The starting design was a 65-residue minibinder that laid two helices against an SRPBCC family protein from Methylococcus.

Target sequence: MPADHFDLVTRWRLDAPAEKVWQVLSDAERWPEWWPCVEAVEKIDPGGTNGENSLWAYTWKTMLPYRLRLEFRMTRIAAPVLLEADVRGDVAGRGLCRIYRQEHRTVVQYEWNVRLCRSWMKRLAPLARPVFLWNHRMVMRQGEASLAARLASDGGTLSPDPPARHGGAVTAGACSAPPRHSIQESRPPR

Starting binder sequence: QKHKFTYKEKEKIMDKFMRIAEKKEKNGGGGNPEEISELLTKAIEALEEGDIEEVEKLIKKLEKV

Predicted starting complex, target first:
């Protein structure tokens, strides 16, 4: 596998109903409220009525001193079990999120198949691939812990009616990306 | 004796690893990238195990190669 290509699978295991997990994950604009590595999420294009072909811009602030800017075009949405997107920006490829029940827990399975898009990142990849993989693992560990905490507090305090809309980012924003990327500001949704 | 690295400590070490890789890429044009990558892997494993002495040893080795 080329050093600048990443095929990654992560599984989160959560003590919450699958529908609750879907509600939190599909509400992408609120990800910065609970996931510290997610600095900003913007809806660039609302797409169709169910969010098909919607376009979302994410700014990630990971443990590396660089921001990652990614755009996700939603290619499949099957509530409450599947989110899939084409990804472009500092990396390019696809992300897939499946939600299913296993042994009294809800599993969130992320599949992330991407390549680096910036030339200096590609040059660093043969040396720095382990650091990029480690950064990805740390982002995903934080995501799982933060989602678990959000679900626990929501079970006691929040039960808003689910919106009919989807803005789901499919990826955990797991960034196998190297350092150095543009800092991007959030723009207001619509 | 295992050290429990804080998030902030891991962040600083991760930044240091990247700066070492950047310097080696500039200076050697990729010298022996497999050796550097392997040393970084070992250093990350030592960090995850909380072995601060091994992390320090591997960083020094990284700076030499």
């Amino acid at each position: 596998m080329p050093a600048d290509h990443f095929d990654l699978v992560t599984r989160w295991r959560l003590d919450a109903p699958a529908e609750k997990v879907w509600q939190v994950l599909s509400d992408a604009e609120r990800w910065p409220e609970w996931w510290p590595c997610v600095e900003a999420v913007e809806k660039i294009d609302p797409g169709g009525t169910n969010g098909e072909n919607s376009l979302w811009a994410y700014t990630w602030k990971t443990m590396l001193p660089y921001r990652l800017r990614l755009e996700f075009r939603m290619t499949r949405i099957a509530a409450p079990v599947l989110l899939e997107a084409d990804v472009r920006g500092d990396v390019a490829g696809r992300g897939l999120c499946r939600i299913y029940r296993q042994e009294h827990r809800t599993v969130v399975q992320y599949e992330w198949n991407v390549r680096l898009c910036r030339s200096w990142m590609k040059r660093l990849a043969p040396l720095a691939r382990p650091v990029f993989l480690w950064n990805h693992r740390m982002v995903m560990r934080q995501g799982e812990a933060s989602l678990a905490a959000r679900l626990a507090s929501d079970g006691g305090t929040l039960s808003p009616d689910p919106p009919a809309r989807h803005g789901g980012a499919v990826t955990a924003g797991a960034c196998s990306a190297p350092p150095r990327h543009s800092i991007q500001e959030s723009r207001p949704p619509r | 004796q295992k050290h429990k690295f804080t998030y902030k400590e891991k962040e600083k070490i991760m930044d240091k690893f990247m700066r070492i890789a950047e310097k080696k890429e500039k200076n050697g044009g990729g010298g022996n990238p497999e050796e550097i990558s392997e040393l970084l892997t070992k250093a990350i494993e030592a960090l995850e195990e909380g072995d601060i002495e091994e992390v320090e040893k591997l960083i020094k080795k990284l700076e030499k190669v």

On the binder's first helix, Y7, E11 and M14 met loop residue M63 of the target, while M14, F17 and M18 covered a nonpolar surface that included target L64, V131 and W134. The second helix ran along target P126 to W134. Binder E25 and E48 formed salt bridges with target R123 and R141, respectively.

All structures and outcomes here come from computation, and no affinity was measured. Each candidate was compared with the baseline, the best design up to that point.

## Candidate 1: both helices

E25->Q, I44->V and E48->F together gave a large predicted loss. They removed the charges facing target R123 and R141 and shortened a side chain lying against target P130, V131 and W134. No reliable binding geometry emerged, and no single mutation could be blamed.

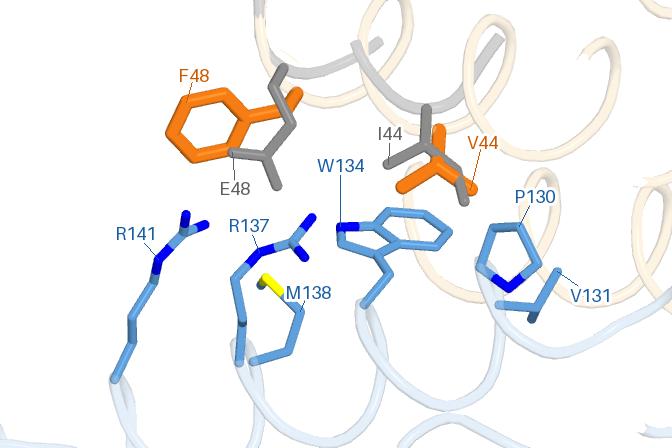
I44->V and E48->F overlaid on the earlier pose near target P130, V131, W134 and R141, with old side chains gray, new ones orange and target residues blue. Only one of the repeated predictions is pictured each time, with dashes for its possible hydrogen bonds; the discussion ignores those that don't recur across predictions.

## Candidate 2: proline in the second helix

I44->P alone was predicted to be severely damaging, and the binder could not be placed with confidence. Proline lacks both isoleucine's reach and the backbone NH that a helix needs, so packing and helix geometry may both have suffered.

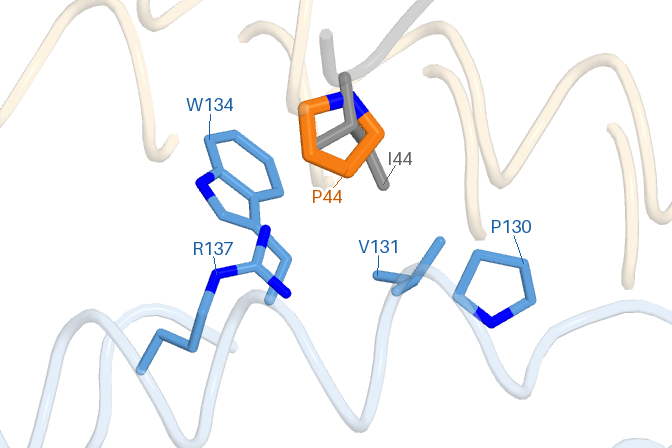
I44->P overlaid on the earlier pose beside target P130, V131 and W134.

## Candidate 3: an amide beside the loop

With E11->Q, predicted affinity rose. Glutamine kept glutamate's contact with target M63 and added a hydrogen bond to that residue's backbone. An amide can donate hydrogen bonds where a carboxylate only accepts them, which probably suited the loop. This candidate became the baseline.

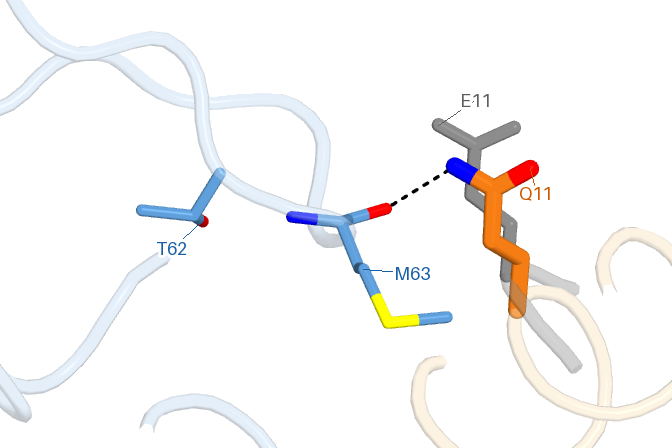
E11->Q beside target T62 and M63.

## Candidate 4: a ring at position 14

M14->Y was predicted to diminish binding sharply. The flexible methionine had fitted among target M63, L64, W134 and N135. A rigid ring may have been too bulky there, although the model was too uncertain to show a clash.

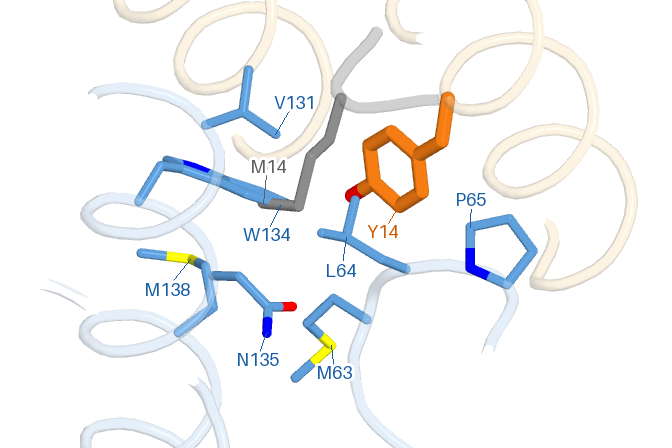
M14->Y among target M63, L64, V131, W134 and N135.

## Candidate 5: two acids and an isoleucine

Predicted binding was weaker with D15->N, E22->M and I44->P. Both acids had paired with target R180 in the baseline. N15 instead touched target P65, M22 traded target L124 for W120, and P44 retained target V131 and W134 but lost P130. Their separate effects were unresolved.

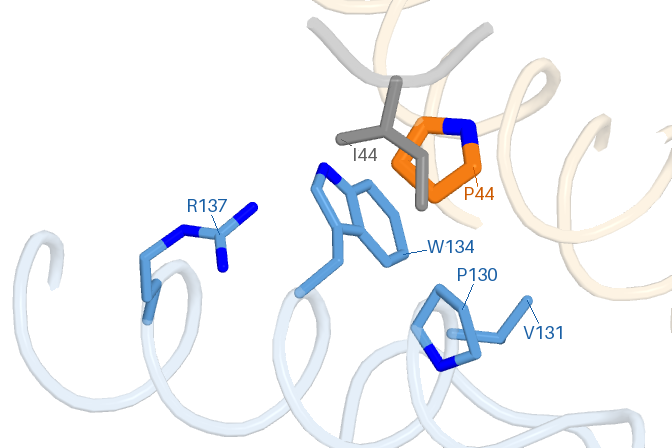
I44->P near target P130, V131 and W134.

## Candidate 6: three shorter side chains

R19->G, E25->D and L47->N produced a large predicted loss, with no dependable model of the complex. Glycine removed a positive charge near target R180 but tends to destabilize helices. Aspartate had less reach toward target R123 and L124, and asparagine replaced a nonpolar partner of target W134. Any of these could have contributed.

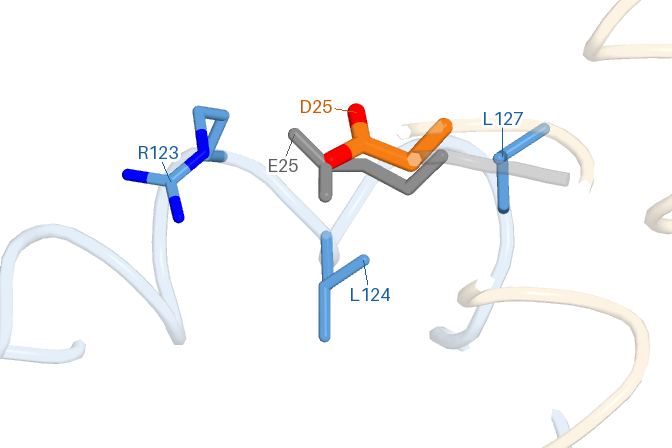
E25->D near target R123, L124 and L127.

## Candidate 7: proline alongside Q11

When I44->P was made alone on the Q11 baseline, predicted affinity fell steeply. Proline touched target W134 but lost P130 and V131, and binder Q11 moved its hydrogen bond from target M63 to T62. The milder loss in candidate 5 suggested that the other mutations there had partly compensated.

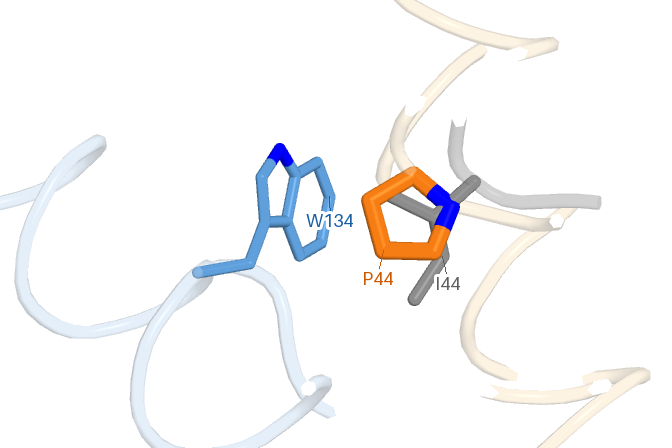
I44->P beside target W134, with the old binder overlaid on the new pose.

## Candidate 8: along the first helix

The combination M18->L, R19->H and A21->V was predicted to be damaging. L18 kept target V131 and F132 but lost L64 and A128, while H19 made no consistent contact. V21 met target L124 and L127 more fully than alanine had, yet binder S37 and T41 lost target P130. The added packing apparently did not offset the losses.

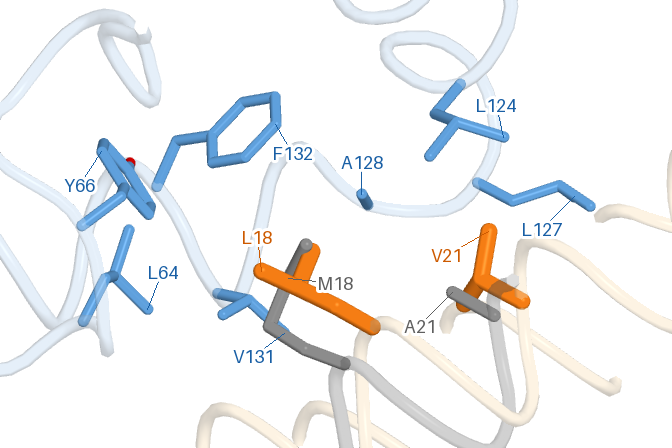
M18->L and A21->V among target L64, L124, L127, A128, V131 and F132.

## Candidate 9: a charge at position 17

F17->K made predicted binding far weaker and left the binder's placement uncertain. Phenylalanine had rested against target V131 and W134. Lysine probably fared poorly because it removed an aromatic surface and brought a charge into nonpolar surroundings.

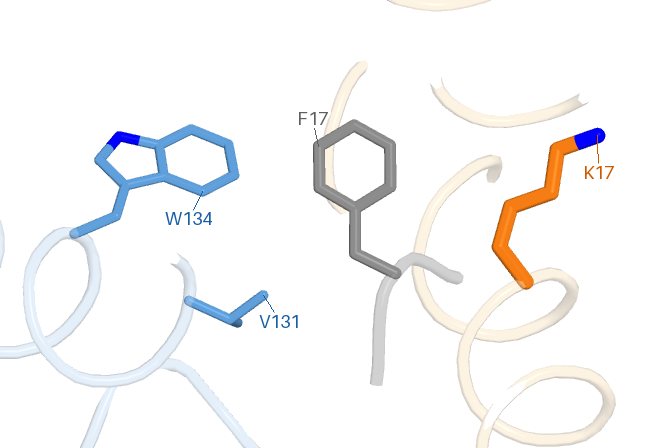
F17->K overlaid on the earlier pose beside target V131 and W134.

## Candidate 10: three charged replacements

K16->R, E22->R and P33->E were predicted to be tolerated, with essentially no change. Position 16 stayed clear of the target. R22 lost the salt bridge to target R180 but still touched L124, and E33 added target P126 to the existing L127 contact. The bridge thus seemed dispensable, at least in this combination. The baseline was retained.

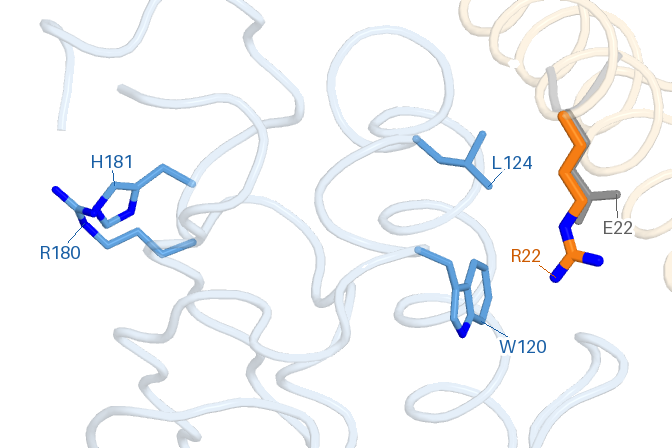
E22->R near target W120, L124, R180 and H181.

## Candidate 11: the loop and the helical surface

Y7->F, D15->Q and S37->R were together predicted to boost binding. Tyrosine had touched target M63; without the hydroxyl, F7 also reached target C37, M138 and Q142. Q15 exchanged the salt bridge with target R180 for hydrogen bonds to the backbone of target T62 and L64, and lay against L64 and P65. R37 kept serine's contacts with target L127 and P130 and added a hydrogen bond to the P126 backbone. Binder Q11 shifted its bond to target T62.

Broader nonpolar contact and new backbone bonds plausibly explained the predicted gain, though no mutation was tested alone. All three joined Q11 in the new baseline.

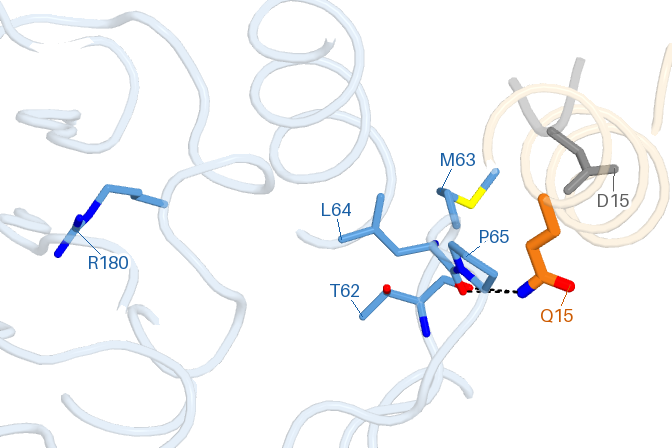
D15->Q with target T62, M63, L64, P65 and R180.

## Candidate 12: an amide at position 25

E25->Q left predicted affinity about level. Glutamine lost the salt bridge and packing with target R123 but still lay against L124, suggesting that the charge was not essential. The baseline kept E25.

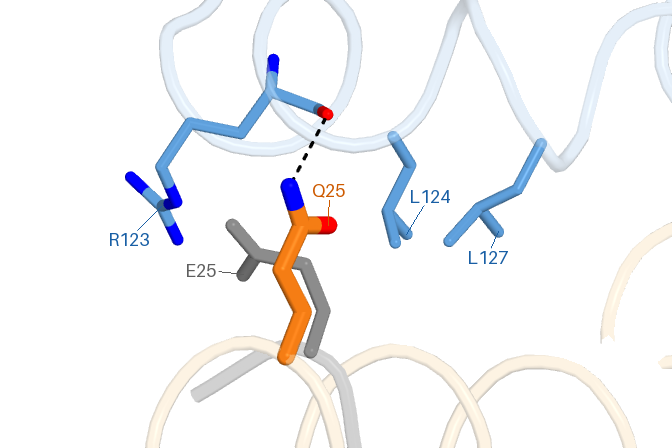
E25->Q beside target R123, L124 and L127.

## Candidate 13: alanine at position 25

A large predicted loss followed E25->A. Alanine lost target R123 and only grazed L124, while binder L40 lost target L127. Since glutamine had been tolerated, the position probably needed enough length to cover L124 more than it needed a charge.

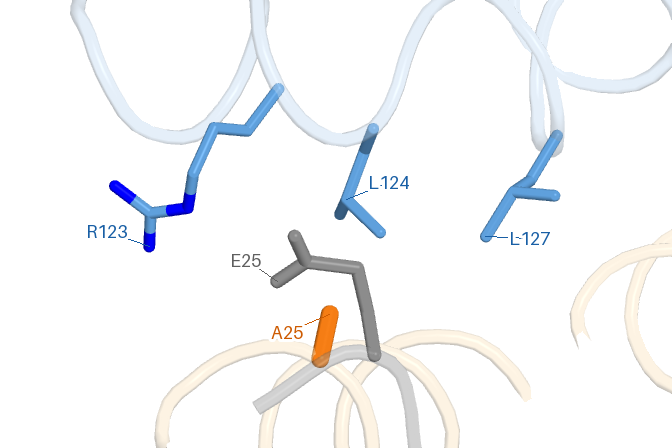
E25->A beside target R123, L124 and L127.

## Candidate 14: along the second helix

P33->D, L40->I and L47->I lowered predicted affinity. D33 made fuller contact with target L127, and I47 stayed against target W134. I40, however, kept target V131 while losing L127 and A128, and binder I36 and R37 also lost contacts. Isoleucine branches closer to the backbone than leucine and may have fitted less well, but its effect was not isolated.

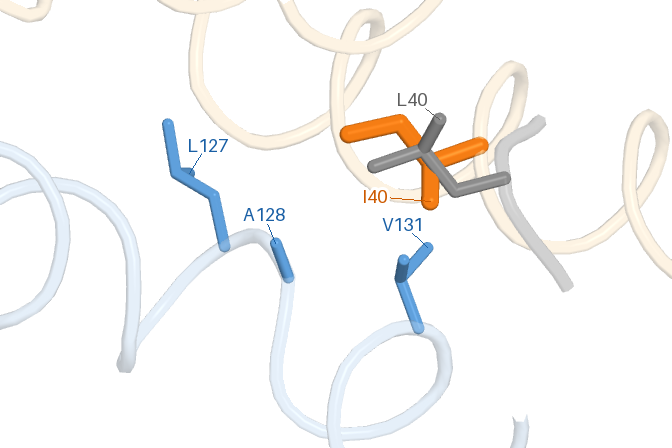
L40->I near target L127, A128 and V131.

## Candidate 15: one longer side chain, two shorter

Q15->R, E22->D and I44->A were predicted to be strongly damaging. R15 preserved the backbone hydrogen bonds but brought a positive charge near target K61. D22 kept a hydrogen bond to target Y66 and paired with target R123, which lost its bridge to binder E25. A44 touched target W134 but no longer P130 or V131. Repulsion and thinner packing were both plausible causes.

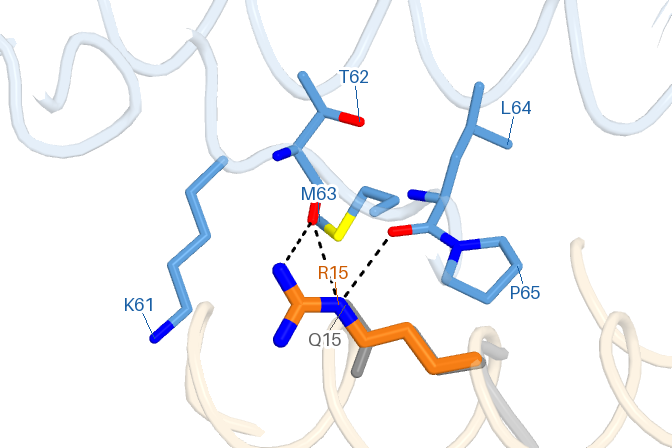
Q15->R beside target K61, T62, M63, L64 and P65.

## Candidate 16: an amide at position 22

Predicted binding was essentially unchanged by E22->Q. Glutamine preserved the hydrogen bond to target Y66 and the contacts with Y66 and L124, and also touched target W120. Acid and amide appeared interchangeable here, and the baseline kept E22.

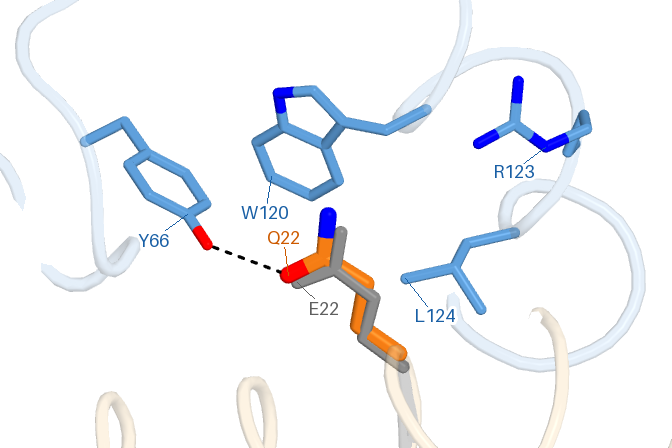
E22->Q among target Y66, W120, R123 and L124.

## What the target favored

Candidate 11 was the best design overall. It carried Y7->F, E11->Q, D15->Q and S37->R, had a confidently modelled interface, and was predicted to bind far more strongly than the starting design.

Final binder sequence: QKHKFTFKEKQKIMQKFMRIAEKKEKNGGGGNPEEIRELLTKAIEALEEGDIEEVEKLIKKLEKV

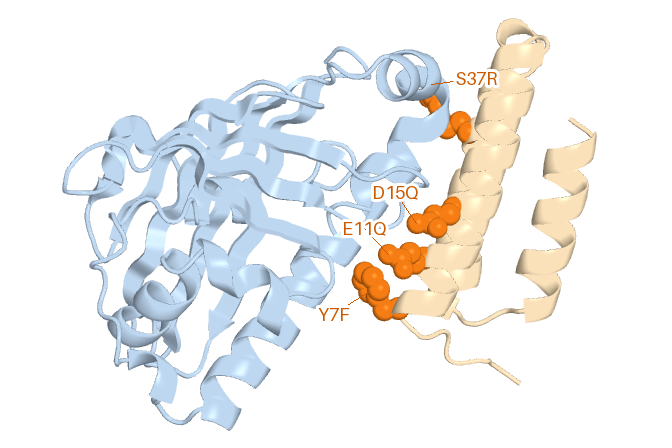
The final complex, with the target pale blue, the binder pale orange and side chains that differ from the start as orange spheres.

The predictions favored nonpolar coverage of the target surface from L127 to W134, supplied by binder M14, M18, L40, I44 and L47. They also favored keeping F17, although it was not among the final contacts. Around this center, they favored hydrogen bonds to the target's backbone, most clearly from glutamine at binder position 11. Q15, R37 and the aromatic F7 were supported only as a group.

Binder positions 22 and 25 accepted either glutamate or glutamine, with length apparently important at 25. E48 retained its bonds to target W134 and R141 but was never changed alone. The predictions argued most clearly against tyrosine at binder position 14, lysine at 17, alanine at 25 and proline at 44. On less direct evidence, they also discouraged shortening I44, reshaping M18 or L40, and placing a positive charge beside target K61.